A histidine, lying on a strand in a surface crowded with arginines, marked the site studied here on the RNA 2',3'-cyclic phosphodiesterase from Sphingomonadales. The binder was a helical minibinder of 63 residues. Nothing was measured: all structures were computed, and each effect on binding was a prediction drawn from the modelled interface.

Target sequence: MHRLFVAVPPPPHVRDALLAAMGGVAGARWQRDDQLHSTLRFIGEVDRHAGQDIAAALGGVHHPGFDATLSAPGVFDKRGRIDTLWIGVAPYPPIAALHHKVDAALRRAGVPPDTRAYHPHITIARFGREQVGAAGFVPAVPLTGIGFRVDHFALYESTLGHDGADYRIIERYSLD

Starting binder: MSKFEKIVEDILEEAKDYDDALRQFRFYWDEAYEYGYYGFTDDELEKLYDEFEEKLEEFKKKR

This is the structural model for those sequences.
């Protein structure tokens, strides 16, 4: 079984800025450099044959390259329990359009549809159930407005490593 | 039984100790929570986490 997802890997200057902004939040499990990404679509566990069909289907996605920026920090939480601290990715329309094309390609390859609203973001920290103050996070360096070109996306494999999830890019797909 | 509940049961059966069980659980939990994978509601996920934590204390005592 292979645990897969589709994402935009941020370029080095974005990763450097994100890493430099980390800190000052008790209980945070900060993401490593090689864990930073903006998910387009989570797939989950598939066998080798399904993974090959998925990789092939993603090759049919055609989308213009576009410019993006880091936007405001946010959290995902449930009942006041913060699980995830993230930095937003803007503007919404071009990356949302790419997300929808990826979702359509995956559906044609047999991946169940995702009906949840798409919120483009890059996770920078995760939490256990004990946290305070994450909703008030202020980055150690300014992140809002840092720009980057989105010129490709990638199919990733996630495996359990010694220090959390290890991500490996299986295939990269150029945008037009 | 859902696929995620099966994964959690397998972790608790096979893990060597508390730290190993927690590391494995977090590997699946982070995506289940963030992306809604496995089809659980937020309430169902919280209940499953509570159950996992209760059983995880048993591993603590085995060390």
């Amino acid at each position: 079984m292979h645990r897969l997802f589709v994402a935009v890997p941020p370029p080095p200057h974005v990763r450097d800025a994100l890493l430099a902004a980390m800190g000052g939040v008790a209980g945070a499990r900060w993401q490593r450099d090689d864990q930073l990404h903006s998910t387009l679509r989570f797939i989950g566990e598939v066998d080798r044959h399904a993974g090959q069909d998925i990789a092939a289907a993603l090759g049919g996605v055609h989308h213009p390259g576009f410019d993006a920026t880091l936007s405001a920090p946010g959290v995902f939480d449930k009942r006041g329990r913060i699980d995830t601290l993230w930095i937003g990715v803007a503007p919404y329309p071009p990356i949302a359009a790419l997300h929808h094309k990826v979702d359509a390609a995956l559906r044609r390859a047999g991946v169940p549809p995702d009906t949840r609203a798409y919120h483009p973001h890059i996770t920078i920290a995760r939490f256990g159930r004990e946290q305070v103050g994450a909703a008030g996070f202020v980055p150690a360096v300014p992140l809002t407005g840092i720009g980057f070109r989105v010129d490709h996306f990638a199919l990733y494999e996630s495996t359990l490593g010694h220090d959390g999830a290890d991500y490996r890019i299986i295939e990269r797909y150029s945008l037009d | 039984m859902s696929k995620f509940e099966k994964i959690v049961e397998d972790i608790l059966e096979e893990a060597k100790d508390y730290d190993d069980a927690l590391r494995q659980f977090r590997f699946y939990w982070d995506e289940a929570y963030e992306y809604g994978y496995y089809g659980f509601t937020d309430d169902e996920l919280e209940k499953l986490y509570d159950e996992f934590e209760e059983k995880l204390e048993e591993f603590k005592k085995k060390r």

Each variant was compared with the parent, meaning the best design up to that point.

## Variant 1: E53Q

When E53Q was assessed, the binder was predicted to outperform the parent. E53, on helix 3, had formed a salt bridge with target R129, whereas the neutral glutamine made no lasting contact. Elsewhere, binder R26 paired with target E130, and binder F27 lost a backbone hydrogen bond to target R3. These shifts did not clearly explain the gain. E53Q was carried forward.

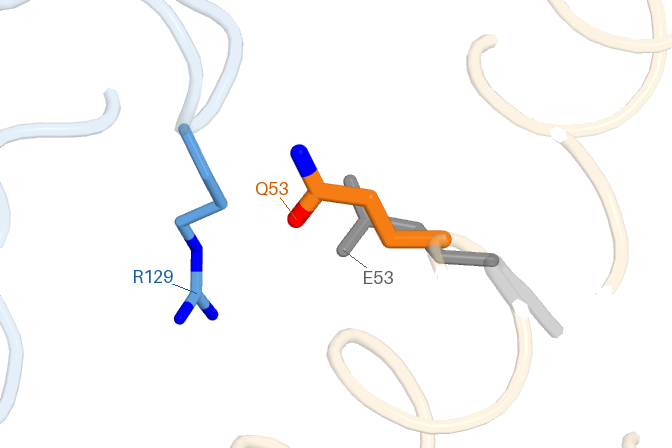
E53Q beside target R129, with the old side chain in gray, the new one in orange and target residues in blue. Each close-up shows one of several predicted models, with close polar atoms joined by dashes; the discussion ignores those that don't recur across predictions.

## Variant 2: E46N

Due to E46N, the modelled interaction was greatly reinforced. E46, on helix 3, had rested against target R79 and formed salt bridges with R81 and R129. The asparagine instead hydrogen-bonded to the backbone of target K78 and lay against R81, while binder Y33 gained hydrogen bonds to the backbone of R81 and D83. A shorter, neutral side chain may have let this target loop settle closer. E46N was retained.

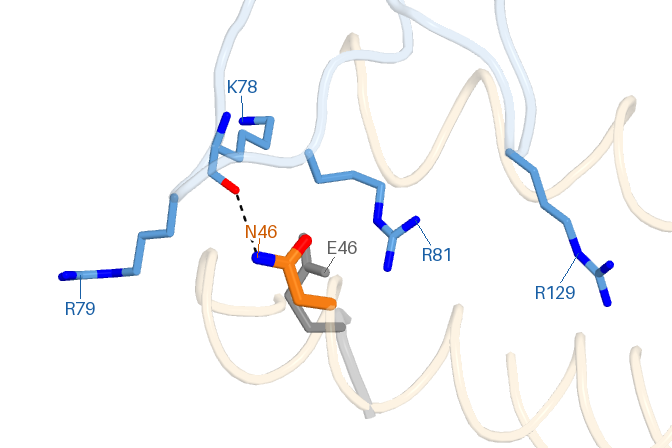
E46N with target K78, R79, R81 and R129.

## Variant 3: E57F

The E57F variant seemed, in the prediction, to bind about as strongly as the parent. A salt bridge from helix 3 to target R129 gave way to a glancing contact by the phenylalanine ring, suggesting that this charge pair contributed little. The parent was kept.

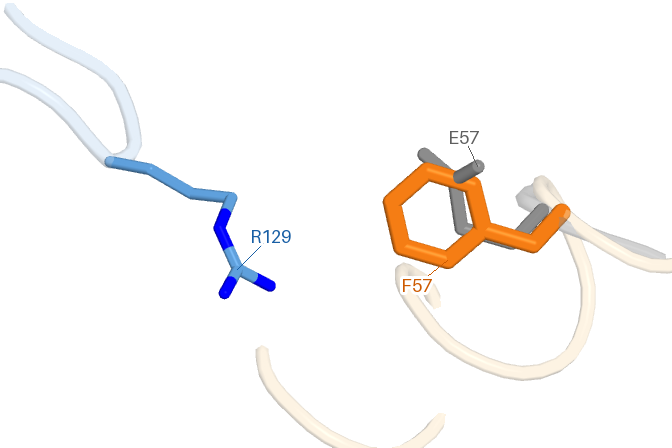
E57F next to target R129.

## Variant 4: F27D

When introduced into this binder, F27D severely impaired predicted binding. F27, on helix 2, had nestled against target R3, T159, L160 and A165, and without it the binder could not be placed reliably. A small, charged aspartate was probably a poor substitute for a ring covering this partly nonpolar patch, even with an arginine nearby. The edit was dropped.

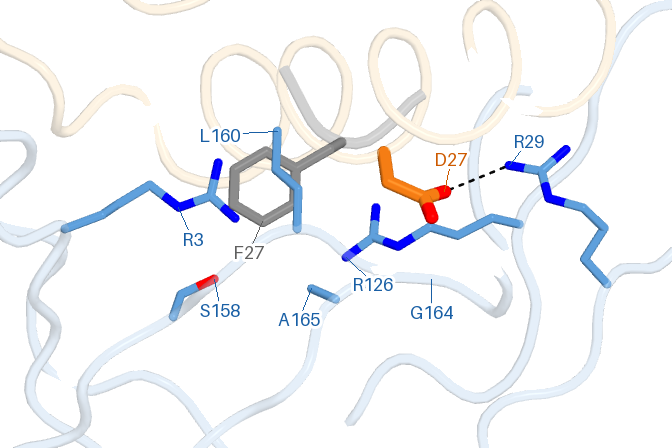
F27D among target residues including R3, S158, L160 and A165.

## Variant 5: E34R

The effect of E34R on predicted target engagement was a large reduction. From helix 2, E34 had hydrogen-bonded to target H121 and T123, formed a salt bridge with R126 and touched F76, while its backbone bonded to R116. The variant yielded no dependable binding pose. Arginine presumably brought excess bulk and repulsive charge into a spot suited to a carboxylate. E34 stayed.

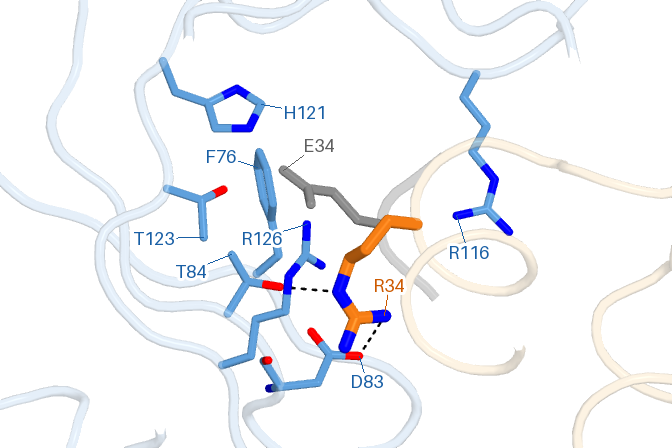
E34R with target F76, R116, H121, T123 and R126.

## Variant 6: D50N

On assessment of D50N, the binder was predicted to fall far short of the parent. D50, on helix 3, had paired with target R81, but the asparagine only grazed R129. Binder E31 and Y49 also lost contact with target R3 and G128, respectively. Since the two side chains are similar in size, the missing charge was the likely cause. The edit was discarded.

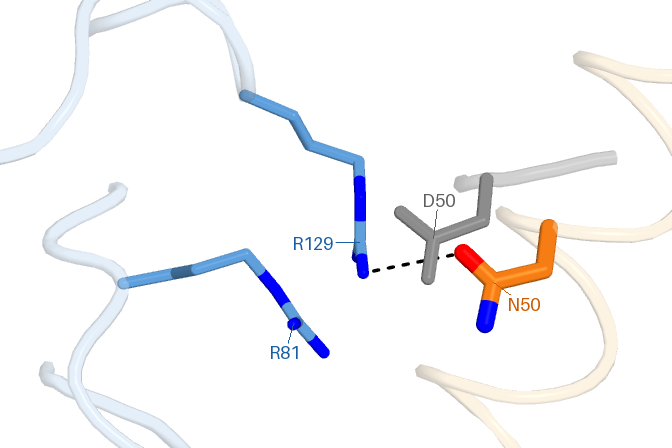
D50N near target R81 and R129.

## Variant 7: Y49D

With Y49D, the computed interaction was badly undermined. This helix 3 tyrosine had lain against target R81 and G128 and hydrogen-bonded to the backbone of R129. Aspartate formed salt bridges with both arginines, but binder D50 lost its pairing with R81, and binder E31 its contact with R3. The new charge apparently could not replace the ring's broad surface, and may have competed with D50. Y49 was kept.

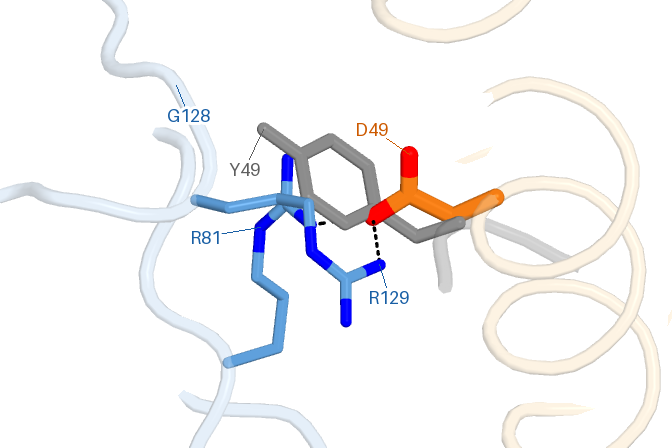
Y49D with target R81, G128 and R129.

## Variant 8: E57K

It appeared that the E57K variant would match the parent in predicted binding. The salt bridge to target R129 disappeared, lysine found no regular partner, and binder Y49 slipped off target G128. With both a ring and a reversed charge tolerated, position 57 looked peripheral. The parent was unchanged.

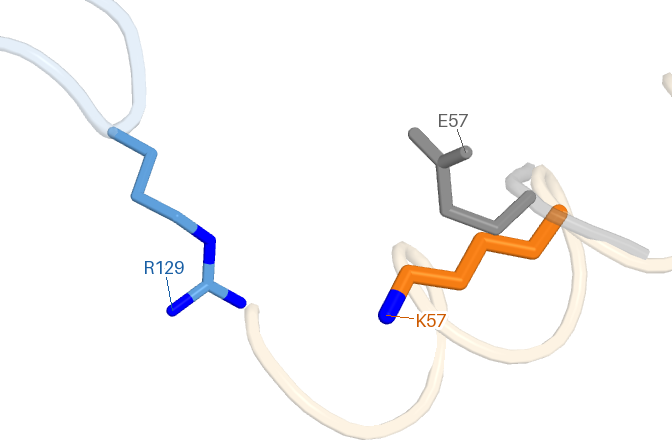
E57K beside target R129.

## Variant 9: R23N

Once introduced, R23N impaired predicted binding. R23, on helix 2, had leaned on target L160 and hydrogen-bonded to the backbone of G161. Asparagine kept that bond and added one to the backbone of G164, but no longer covered L160, so arginine's long aliphatic stem may have mattered. Binder K3 also lost its salt bridge to target E45, and binder Y28 its contact with target R3. The edit was not adopted.

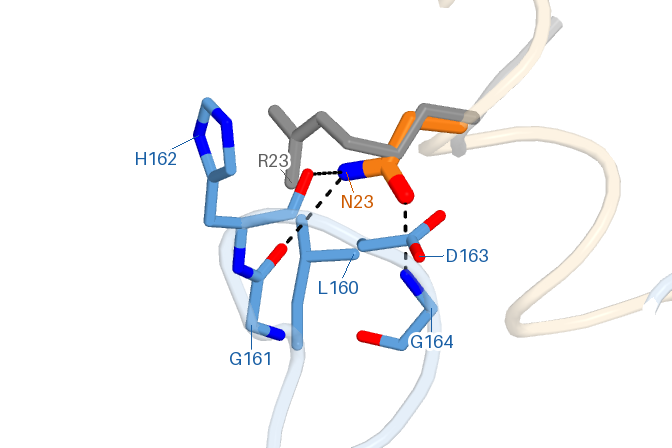
R23N against the target stretch from L160 to G164.

## Variant 10: R23H and Y28D

With R23H and Y28D together, predicted engagement was sharply reduced, and no reliable pose emerged. In the parent, these helix 2 residues had contacted target L160 and G161 (R23) and target R3 (Y28). Shortening both may have stripped support from either side of binder F27, although their separate effects could not be resolved. Neither was kept.

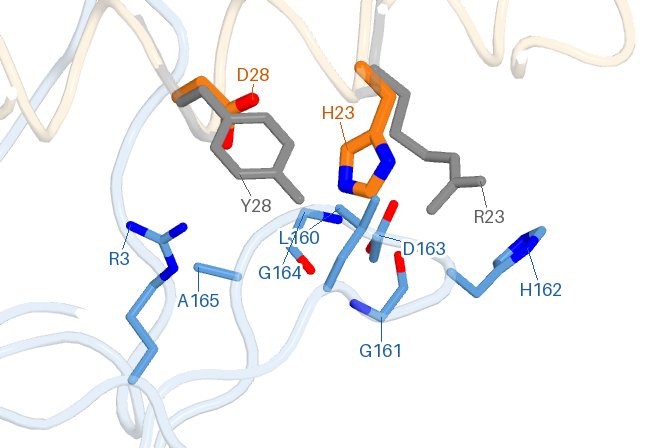
R23H and Y28D laid onto the parent's pose, with target R3 and L160 to A165.

## Variant 11: R26N and F27Y

Assessed as a pair, R26N and F27Y gave a binder predicted to surpass the parent. On helix 2, N26 still touched target R29 but removed the close approach of like charges. Y27 preserved the ring's contacts with target R3, T159, L160 and A165, and added hydrogen bonds to the S158 side chain and the backbone of S158 and T159. Binder R23 also reached target H162, while binder W29 lost a hydrogen bond to D83. Relieved repulsion and the added hydroxyl were both plausible causes, but neither edit was tested alone. Both were carried forward.

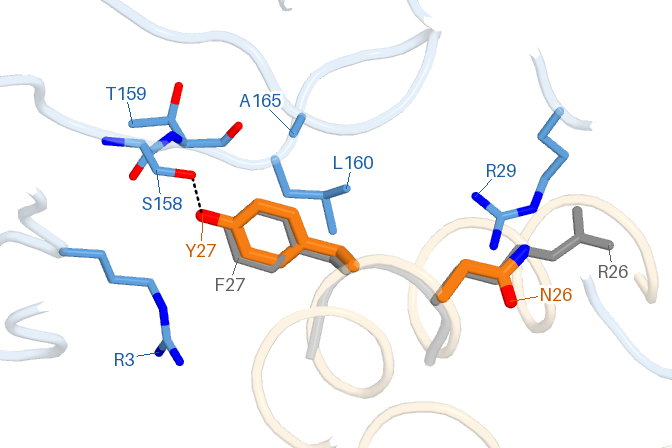
R26N and F27Y with target R3, R29, S158, T159, L160 and A165.

## Variant 12: E31N

Owing to E31N, the predicted interaction was much weakened. E31, on helix 2, had formed a salt bridge with target R3 and rested on F42, and asparagine kept only the F42 contact. Despite new hydrogen bonds elsewhere, binder Y33, E34 and Y49 lost contacts with target I82, R116 and R129, respectively. Glutamate's reach and charge may have helped seat the whole helix. E31 was retained.

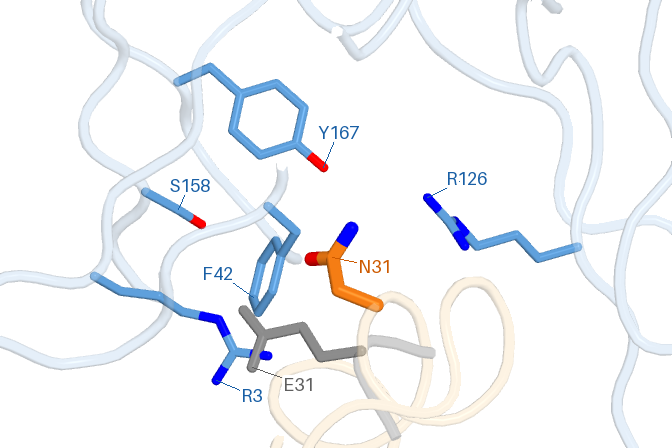
E31N among target R3, F42, R126, S158 and Y167.

## Variant 13: W29Y

The W29Y variant seemed to bind much as the parent did in the model. Either aromatic residue at this helix 2 position merely brushed target R81 and D83. Binder D42 gained a salt bridge with target K78 and binder N46 lost a hydrogen bond to R81, with no evident net effect. The parent stood.

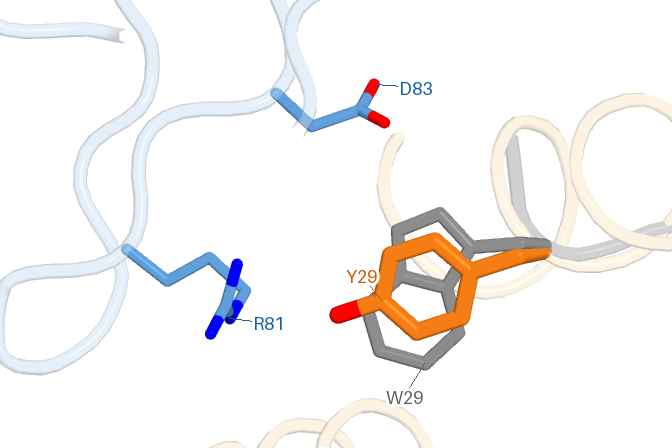
W29Y near target R81 and D83.

## Variant 14: D42E

Placed in this binder, D42E greatly impaired predicted binding. D42, on helix 3, had fitted against target K78 and R79, whereas glutamate scarcely reached R79. Some hydrogen bonds formed elsewhere, but binder D30 lost its salt bridge with target R126 and binder Y28 left R3. As the charge was unchanged, the extra methylene may have shifted the fit, though the contacts only partly explained so large a loss. The edit was rejected.

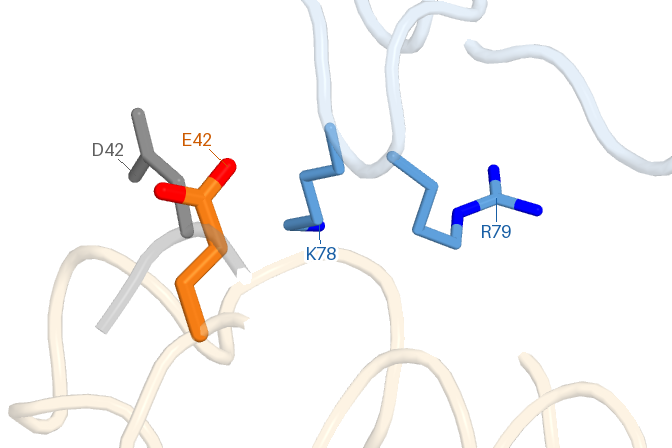
D42E with target K78 and R79.

## Variant 15: Y33F and F40L

The combination of Y33F and F40L left predicted engagement comparable to the parent's. On helix 2, F33 gave up tyrosine's hydrogen bonds to the backbone of target F76, R81 and D83, but stayed wedged among F76, K78, R81, I82 and D83. Position 40, in a binder loop, had no persistent target contact with either residue. The ring at 33 thus seemed more important than its hydroxyl, although new contacts from binder W29 and D42 may have compensated. Neither edit was carried forward.

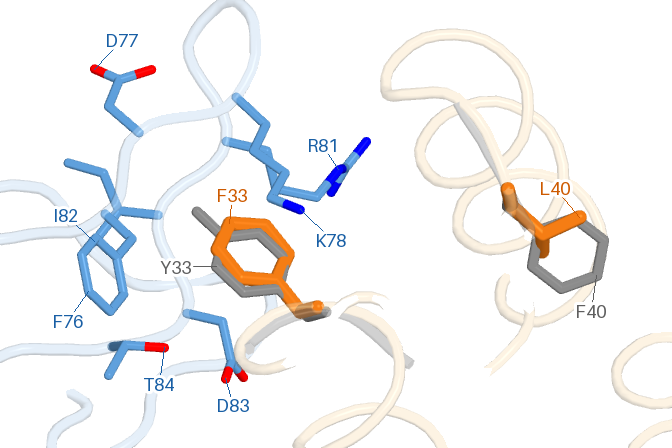
Y33F and F40L, with target F76, D77, K78 and R81 to T84.

## Variant 16: Y27K and Y37F

When Y27K and Y37F were assessed together, the binder was expected to perform far worse than the parent, and no trustworthy pose was found. Lysine removed the ring and hydroxyl that had engaged target S158 to L160, and introduced positive charge near target R3. Y37, in a binder loop, had touched target F42 and G44 and hydrogen-bonded to the backbone of E45. The earlier F27D result cast suspicion on Y27K, but a contribution from Y37F could not be excluded. Both were dropped.

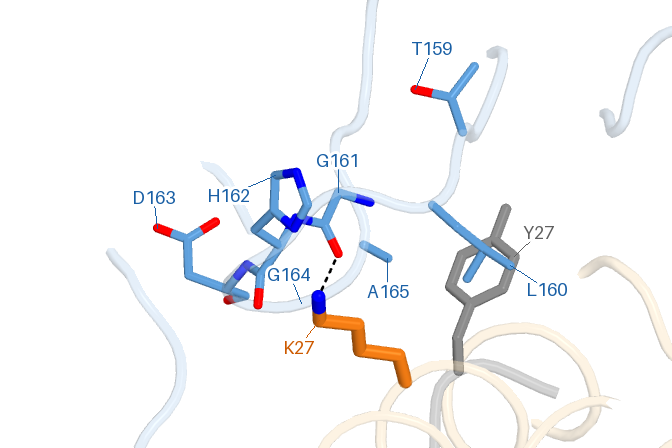
Y27K beside the target stretch from T159 to A165.

## Variant 17: Y27M and L45F

Due to Y27M and L45F, the modelled interaction was severely undermined, again leaving the binder's position uncertain. Methionine is hydrophobic but lacks tyrosine's flat ring and hydroxyl. L45, on helix 3, had only skimmed target K78, though a bulkier residue there could have disturbed the binder's own fold. The result fitted a need for an aromatic residue at 27 without isolating it. The parent was kept.

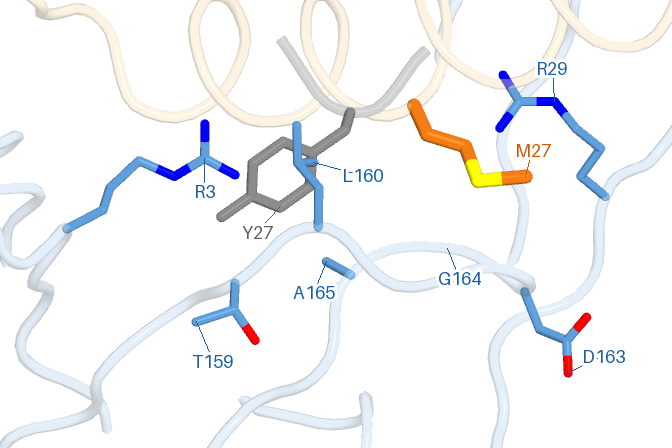
Y27M among target residues including R3, T159, L160 and A165.

## Variant 18: Y35S

The Y35S variant appeared to equal the parent in predicted binding strength. At this helix 2 position, serine lost tyrosine's hydrogen bond and close contact with target T39, but still touched F42 and kept the backbone bond to R116. Binder Y28 and E31 also lost their contacts with target R3, so the loss of that salt bridge alone probably did not explain the E31N result. The edit was not adopted.

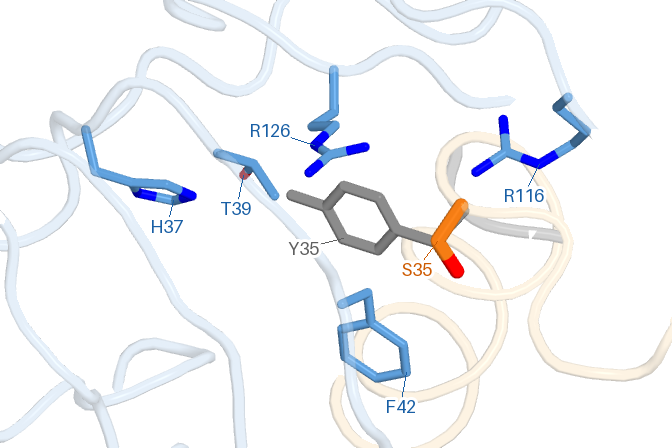
Y35S with target H37, T39, F42, R116 and R126.

## The final design and the target's preferences

The best design was variant 11, which carried R26N, F27Y, E46N and E53Q. It was predicted to bind far better than the starting design, with a confidently modelled interface.

Final binder: MSKFEKIVEDILEEAKDYDDALRQFNYYWDEAYEYGYYGFTDDELNKLYDEFQEKLEEFKKKR

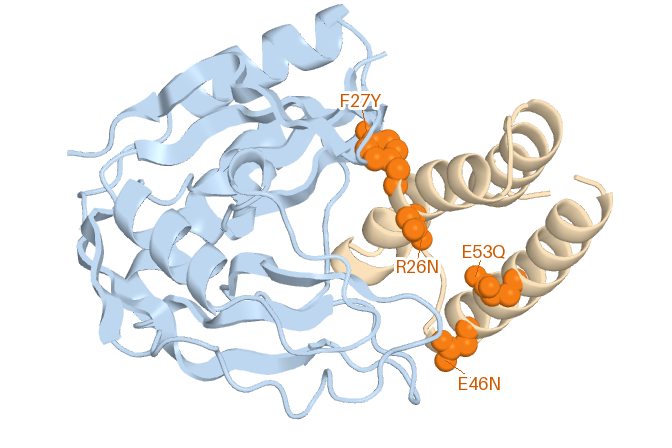
The final complex, with the target in pale blue, the binder in pale orange and side chains that differ from the start as orange spheres.

The predictions favored a binder anchored through helix 2. Position 27 called for an aromatic ring against target R3, L160 and A165, with tyrosine also able to bond to S158 and T159. Glutamate suited position 34, facing target H121, T123 and R126, and position 31, beside R3 and F42. The long arginine at 23 was preferred over target L160, and a neutral residue at 26, next to target R29, was part of the best design. Position 33 accepted either aromatic ring tried.

On helix 3, the predictions favored tyrosine at 49 and aspartate at 50 against target R81, and the short aspartate at 42 beside K78 and R79. Although the site was rich in arginine, neutral amides did better than glutamate at 46 and 53, so extra salt bridges were no guarantee of better predicted binding. Positions 29, 35 and 57 tolerated the changes tried. The changes to avoid were replacing the ring at 27 or 49 with a charged side chain, reversing the charge at 34, substituting asparagine at 23, 31 or 50, and lengthening the side chain at 42.